# Shaping a helical minibinder against a DUF4286 protein

The starting design was a helical minibinder of 71 residues, modelled with its first and third helices lying across the strands and neighbouring loops of a DUF4286 domain-containing protein from a Flavobacteriaceae bacterium. All structures and binding effects described here were computed, and none was measured.

Target sequence: MIIYNITAVVEPSQLNSWQAFTSSFLKGLMKTNFFTAVKYCKIYTPSNEAPSFSIQCTTSSQERLLSFLEEHAQDFDQMVAEAFGDQVLLFKTTLEEIEHLSSS

Starting binder: SSSSSDSAALRRVYRLVRNLVRNLAAGLDPEVGEEIMALLEEAEENAESLEEYREQAQPIIDLIIEIQAEN

Predicted structure:
Amino acid sequence: MIIYNITAVVEPSQLNSWQAFTSSFLKGLMKTNFFTAVKYCKIYTPSNEAPSFSIQCTTSSQERLLSFLEEHAQDFDQMVAEAFGDQVLLFKTTLEEIEHLSSS
Amino acid sequence: SSSSSDSAALRRVYRLVRNLVRNLAAGLDPEVGEEIMALLEEAEENAESLEEYREQAQPIIDLIIEIQAEN
């Protein structure tokens, strides 16, 4: 499994606007049909100076992710840039899930 | 002289990224975290634009996330 991880750091004054924005942003990611799951997490921070979040998008292969990057990713980046400018910054990291252990 | 809004935007971005990197690196060996913060400071000194800074910061953030994913 491939995880497309989007790390967001948010200017504190934009936090409420960011939280309202993410509802449609996450649904939009799922509606592309490139991801089987989208997980939205807050990253614990020692202070409130840079609220940070992880949006983890799971897909089946690196080829599937590449197609998403070519077809859709710029539109999502533009949505954030138009809404927040430099007050929300996104950083993207591709991860491969090597092992998944769960209690069942 | 440069516009105060341009300087404020650049300082905001530096602050946000520093705090993000510090937060991500908090679970790492302190010596590794210090090396990562030094790389970020070097990017701030070398970058001539916000776009260039984000390009230089991206691999630093990737490195931390990849290290965290391995452990």

On helix 1, binder V13, L16, V17 and L20 covered a largely nonpolar patch comprising target T7, V9, L89 and F91. Binder R12 and R15 formed salt bridges with target D86 and E11, respectively. Helix 3 followed the target strand from F91 to L95, with hydrogen bonds from binder Q58 and D62. Each variant was compared with its parent, the best design up to that point.

## Helix 1 and the acidic loops

V17E was predicted to weaken binding greatly. The valine had rested against target F91, and the variant could not be placed on the target with confidence. Burying a carboxylate beside an aromatic ring probably cost hydration without supplying a compensating partner.

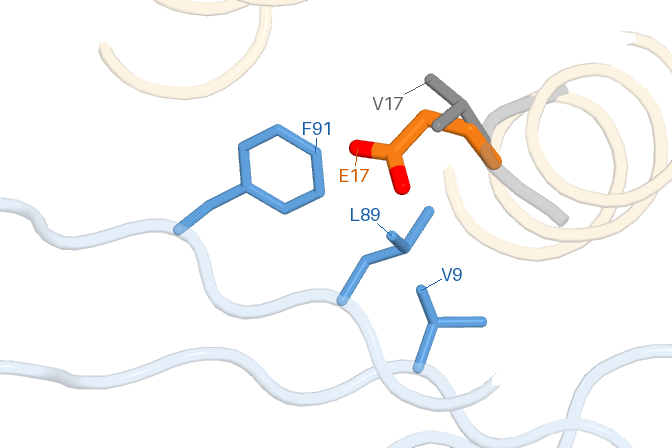
V17E near target V9, L89 and F91, with the variant overlaid on the parent's pose; close-ups show the old side chain in gray, the new in orange and target residues in blue. The close-ups each come from a single predicted structure, whose polar contacts are dashed; the description keeps to bonds found in a majority of the models.

With R12Y, predicted affinity fell sharply. The arginine had paired with target D86 and touched Q87, whereas the tyrosine variant had no reliable binding mode. A rigid, neutral ring may have suited this polar edge less well than a flexible cation.

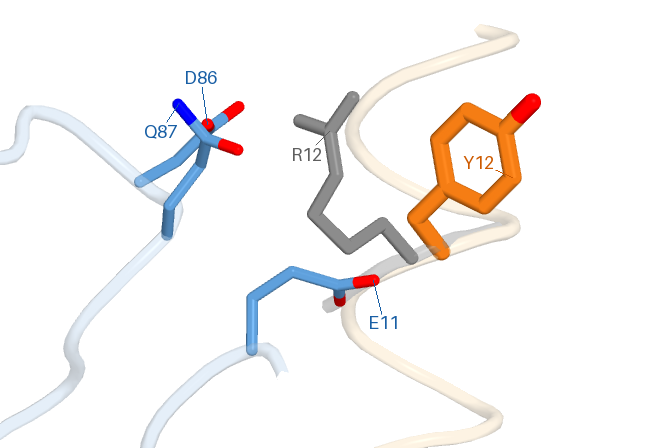
R12Y overlaid on the parent's pose, with target E11, D86 and Q87.

Combining R15Y, L24A and Q58E gave a design far inferior by the score, with an uncertain placement. The substitutions removed the charge facing target E11, shortened the side chain touching I43, and replaced an amide bonded to the K92 backbone with a carboxylate, which cannot donate a hydrogen bond. Their effects could not be separated.

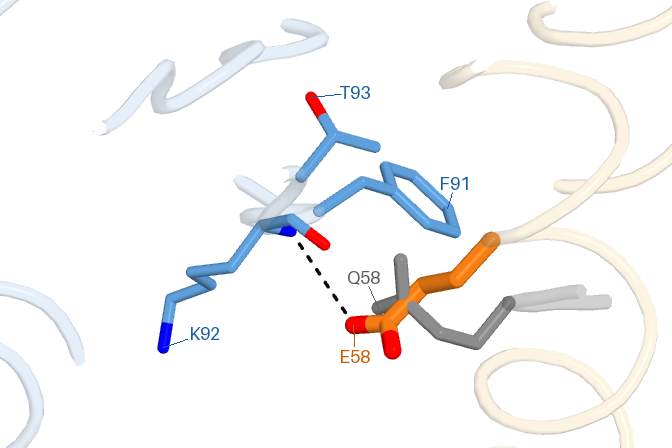
Q58E beside target F91, K92 and T93.

L16P made the design less likely to bind, by the model. The leucine had touched target V9, E11 and L89; the proline met V9 and E49 in a shifted pose. Binder R12 left target D86 for E11, and binder R15 lost its salt bridge. Proline lacks a backbone amide hydrogen and may have distorted the helix while also filling the site poorly.

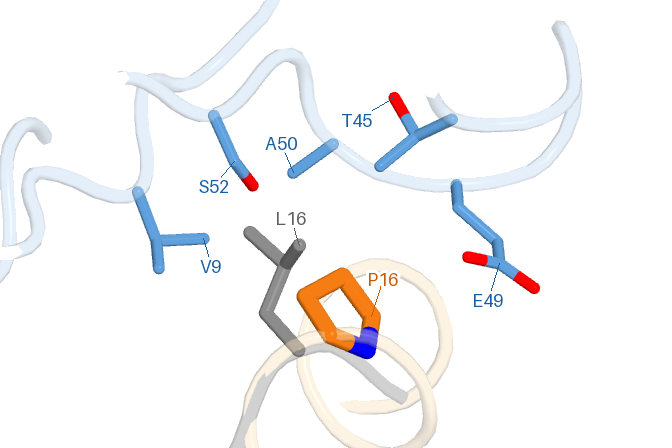
L16P with target V9, T45, E49, A50 and S52, the old binder overlaid on the new pose.

R15V alone caused a large fall in predicted affinity and left the binding mode unresolved. Valine could neither pair with target E11 nor offer a positive charge to the acidic surroundings, and its branched shape is less favorable in a helix.

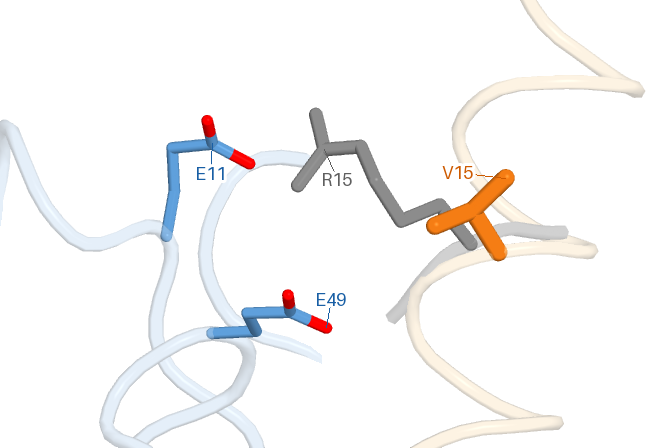
R15V near target E11 and E49.

Together, A9V, R15L and L20E were predicted to weaken binding severely, and no dependable pose emerged. Binder A9 had only grazed target D86, but R15 had supplied the E11 salt bridge and L20 had covered T7, V9 and F91. Losing the cation and burying an acid were both plausible causes.

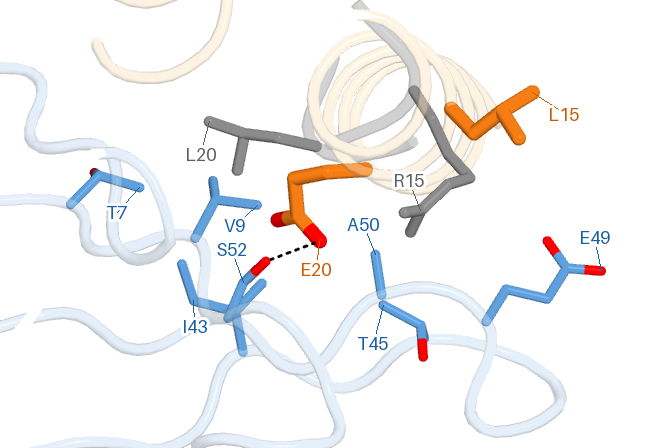
L20E and R15L with target T7, V9, I43, T45, E49, A50 and S52.

## Helix 3 and the ends of the interface

E66Q was predicted to strengthen binding. The glutamate had made only glancing contact with target T93 and L95, while the glutamine settled against T93; binder R54 also gained contact with target L89. A neutral amide may have been easier to hold against the strand than a charged group. This variant became the parent.

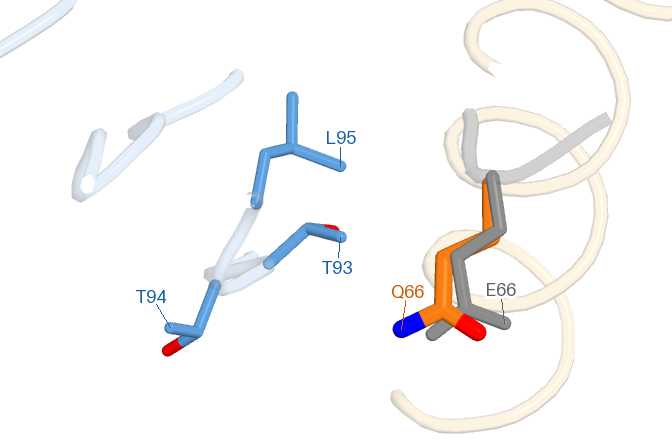
E66Q alongside target T93, T94 and L95.

The variant carrying R54S, Q58M and I61F was much less likely to bind, by the model, and its position was uncertain. In the parent, R54 touched target L89, while Q58 and I61 both met F91. Methionine could not reproduce the hydrogen bond from Q58 to the target K92 backbone, and phenylalanine may have crowded F91, but neither change was tested alone.

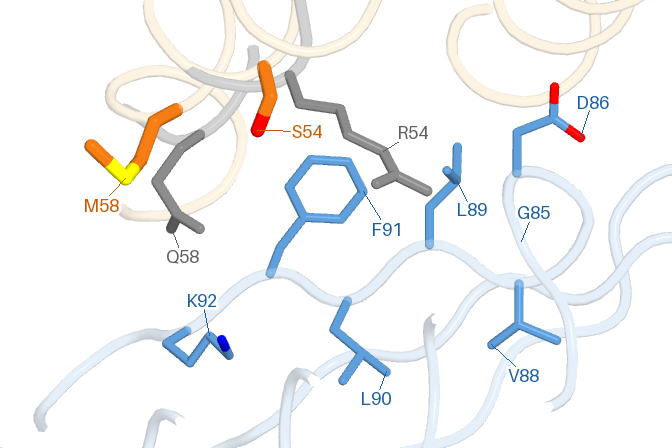
Q58M and R54S overlaid on the parent's pose, with target G85, D86 and V88 through K92.

Predicted affinity dropped steeply with R15L, N23Q and A69W. The tryptophan added target I3 to the alanine's contact with L95, but the glutamine kept only T45 of the asparagine's partners, T45 and P46. Leucine 15 found no stable partner, and binder R12 and L16 lost their hold on target D86, Q87 and L89. The result resembled that of R15V, although all three substitutions could have contributed.

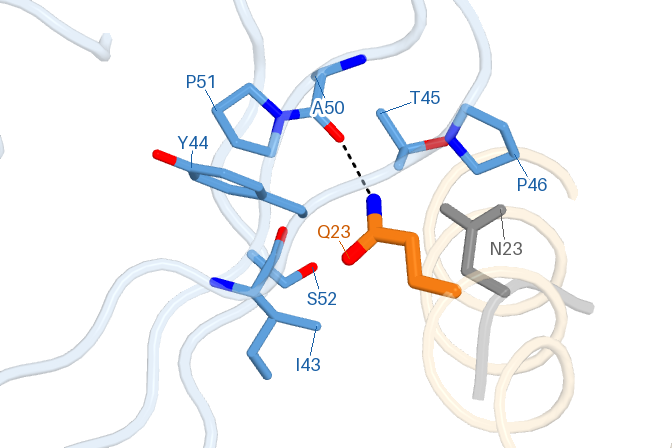
N23Q among target I43 through P46 and A50 through S52.

R54H was superior by the score. Where arginine had leaned on target L89, histidine hydrogen-bonded to the L90 backbone and touched F91. Elsewhere, binder Q66 gained a hydrogen bond to the target T94 backbone, and binder L16 reached target V10 and A50, while helix 1 lost contact with Q87 and L89. The compact, polar ring appeared to suit the strand edge, and it was carried forward with E66Q.

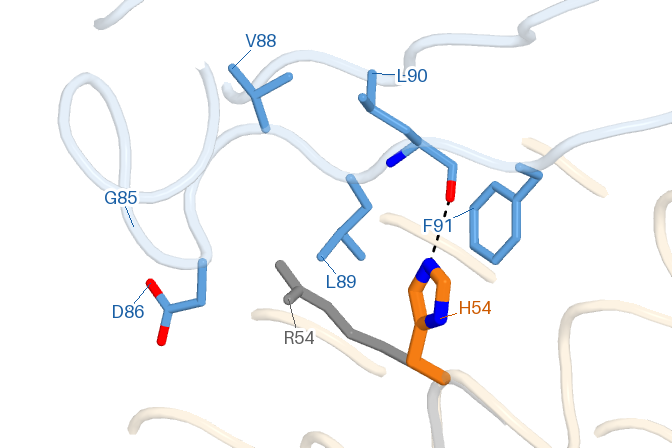
R54H beside target G85, D86 and V88 through F91.

## Helix 1 and the patch around V9 and F91

S7Q left predicted affinity essentially unchanged. Neither side chain made lasting contact with the target, as fitted a position outside the interface, and the parent kept its serine.

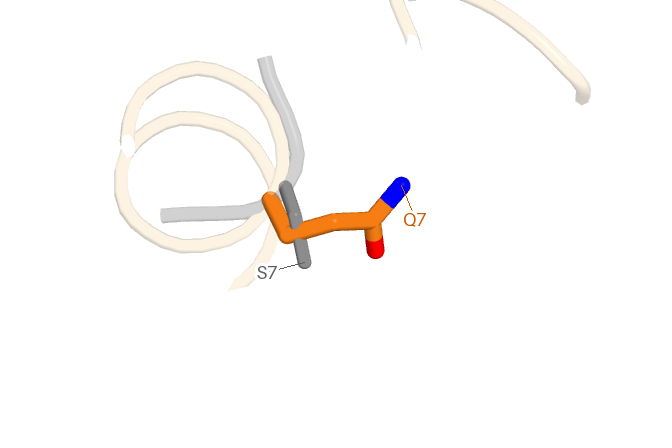
S7Q, with no target residue near enough to be drawn.

L20W, A57M and I61L together were predicted to weaken binding drastically, leaving no trustworthy pose. All three original residues touched target F91, and L20 also met T7 and V9. The substitutions were all hydrophobic, so excess bulk or altered shape around the ring was a reasonable explanation.

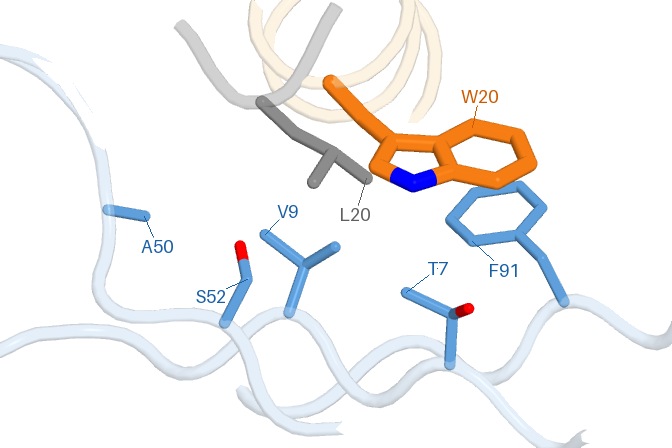
L20W with target T7, V9, A50, S52 and F91.

L16F proved far inferior by the score. Leucine had touched target V9, V10, E11 and A50; phenylalanine kept V9 but turned to T7, I43, T45 and S52 as the binder shifted. Binder R12 and V13 lost target D86, and binder L20 lost target T7. As with proline, the displacement suggested that this site depended on the shape of leucine.

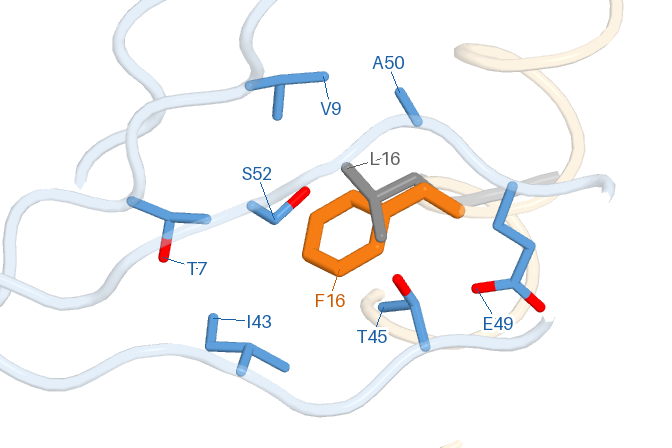
L16F with target T7, V9, I43, T45, E49, A50 and S52, the old binder overlaid on the new pose.

With L16A, L20N and Q58N, the design became far less likely to bind, by the model, and could not be positioned reliably. Shrinking one leucine and making the other polar presumably stripped nonpolar cover from target V9, while the shorter amide may not have reached the K92 backbone. No single cause was isolated.

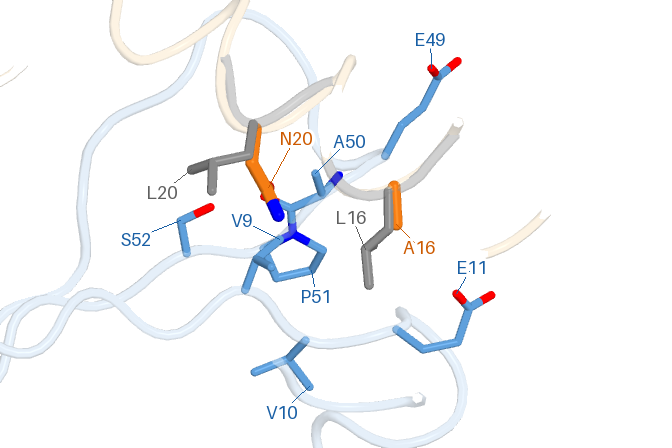
L16A and L20N overlaid on the parent's pose, with target V9 through E11 and E49 through S52.

R15K was about level with the parent by the score and was not adopted. The salt bridge with target E11 disappeared, and the lysine merely brushed E49. Set against R15V, this suggested that a long, positively charged side chain near the acidic loops mattered more than that particular ion pair.

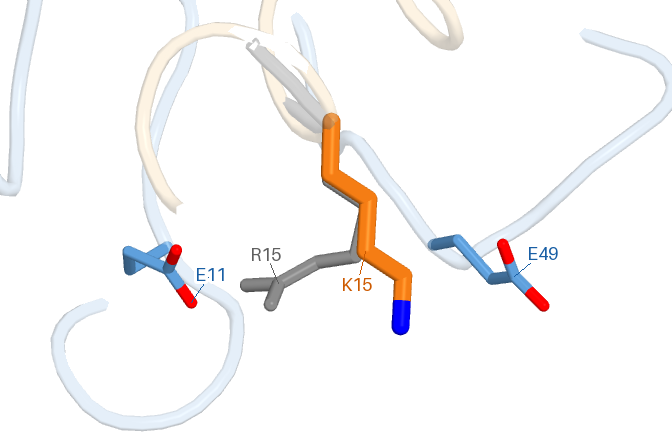
R15K near target E11 and E49.

## Helix 3 from D86 to T93

Predicted affinity rose with L50T, I61V and D62S. Threonine kept the leucine's contact with target D86 and added a hydrogen bond to it. Valine still touched F91, and serine preserved the aspartate's hydrogen bond to T93. Binder R12 and V13 regained target Q87 and L89, respectively, although the R12 salt bridge and the contacts of binder L16 with target V10 and A50 were lost. A hydroxyl beside D86 and smaller side chains along the strand may have improved the fit, but the gain belonged to the set, which was retained.

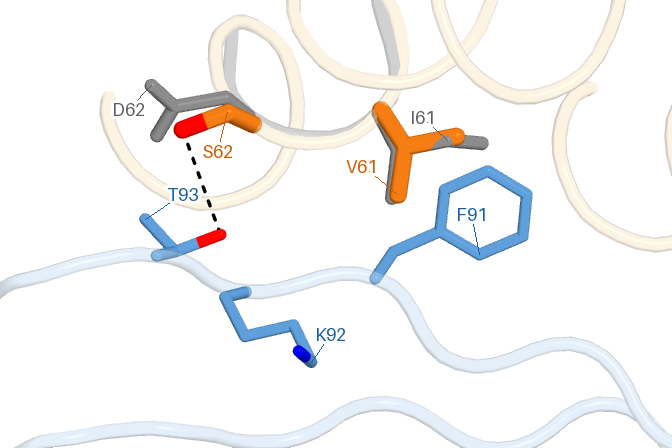
D62S and I61V against target F91, K92 and T93.

## The resulting complex

The best design carried L50T, R54H, I61V, D62S and E66Q, all on helix 3. It was far superior to the start by the score, and its interface was modelled with confidence.

Final binder: SSSSSDSAALRRVYRLVRNLVRNLAAGLDPEVGEEIMALLEEAEENAESTEEYHEQAQPIVSLIIQIQAEN

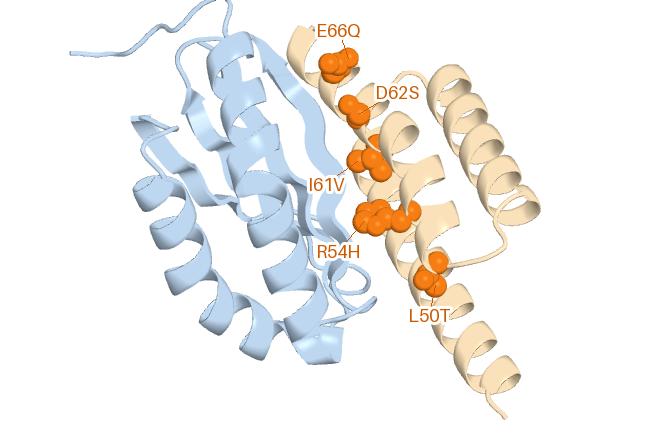
The final complex, with the target in pale blue, the binder in pale orange and side chains that differ from the start as orange spheres.

## What the target asks of a binder

The predictions favor a closely fitted nonpolar center: binder L16 and L20 over target V9, with V17, L20, A57 and V61 around target F91. Acids, proline and large aromatic rings are best avoided here, although the evidence at positions 20, 57 and 61 came only from combined substitutions.

Beside the acidic loops, the predictions favor arginine or lysine at binder position 15 over hydrophobic residues, and arginine over tyrosine at position 12, even though the R12 salt bridge was absent from the best design.

Along helix 3, they favor neutral polar side chains: T50 at target D86, H54 and Q58 at the backbone of target L90 and K92, and S62 and Q66 at target T93. Of these, H54 and Q66 had the support of single substitutions. The preferred arrangement preserves the nonpolar face and positive charges of helix 1 while helix 3 supplies hydrogen bonds along the target's strand.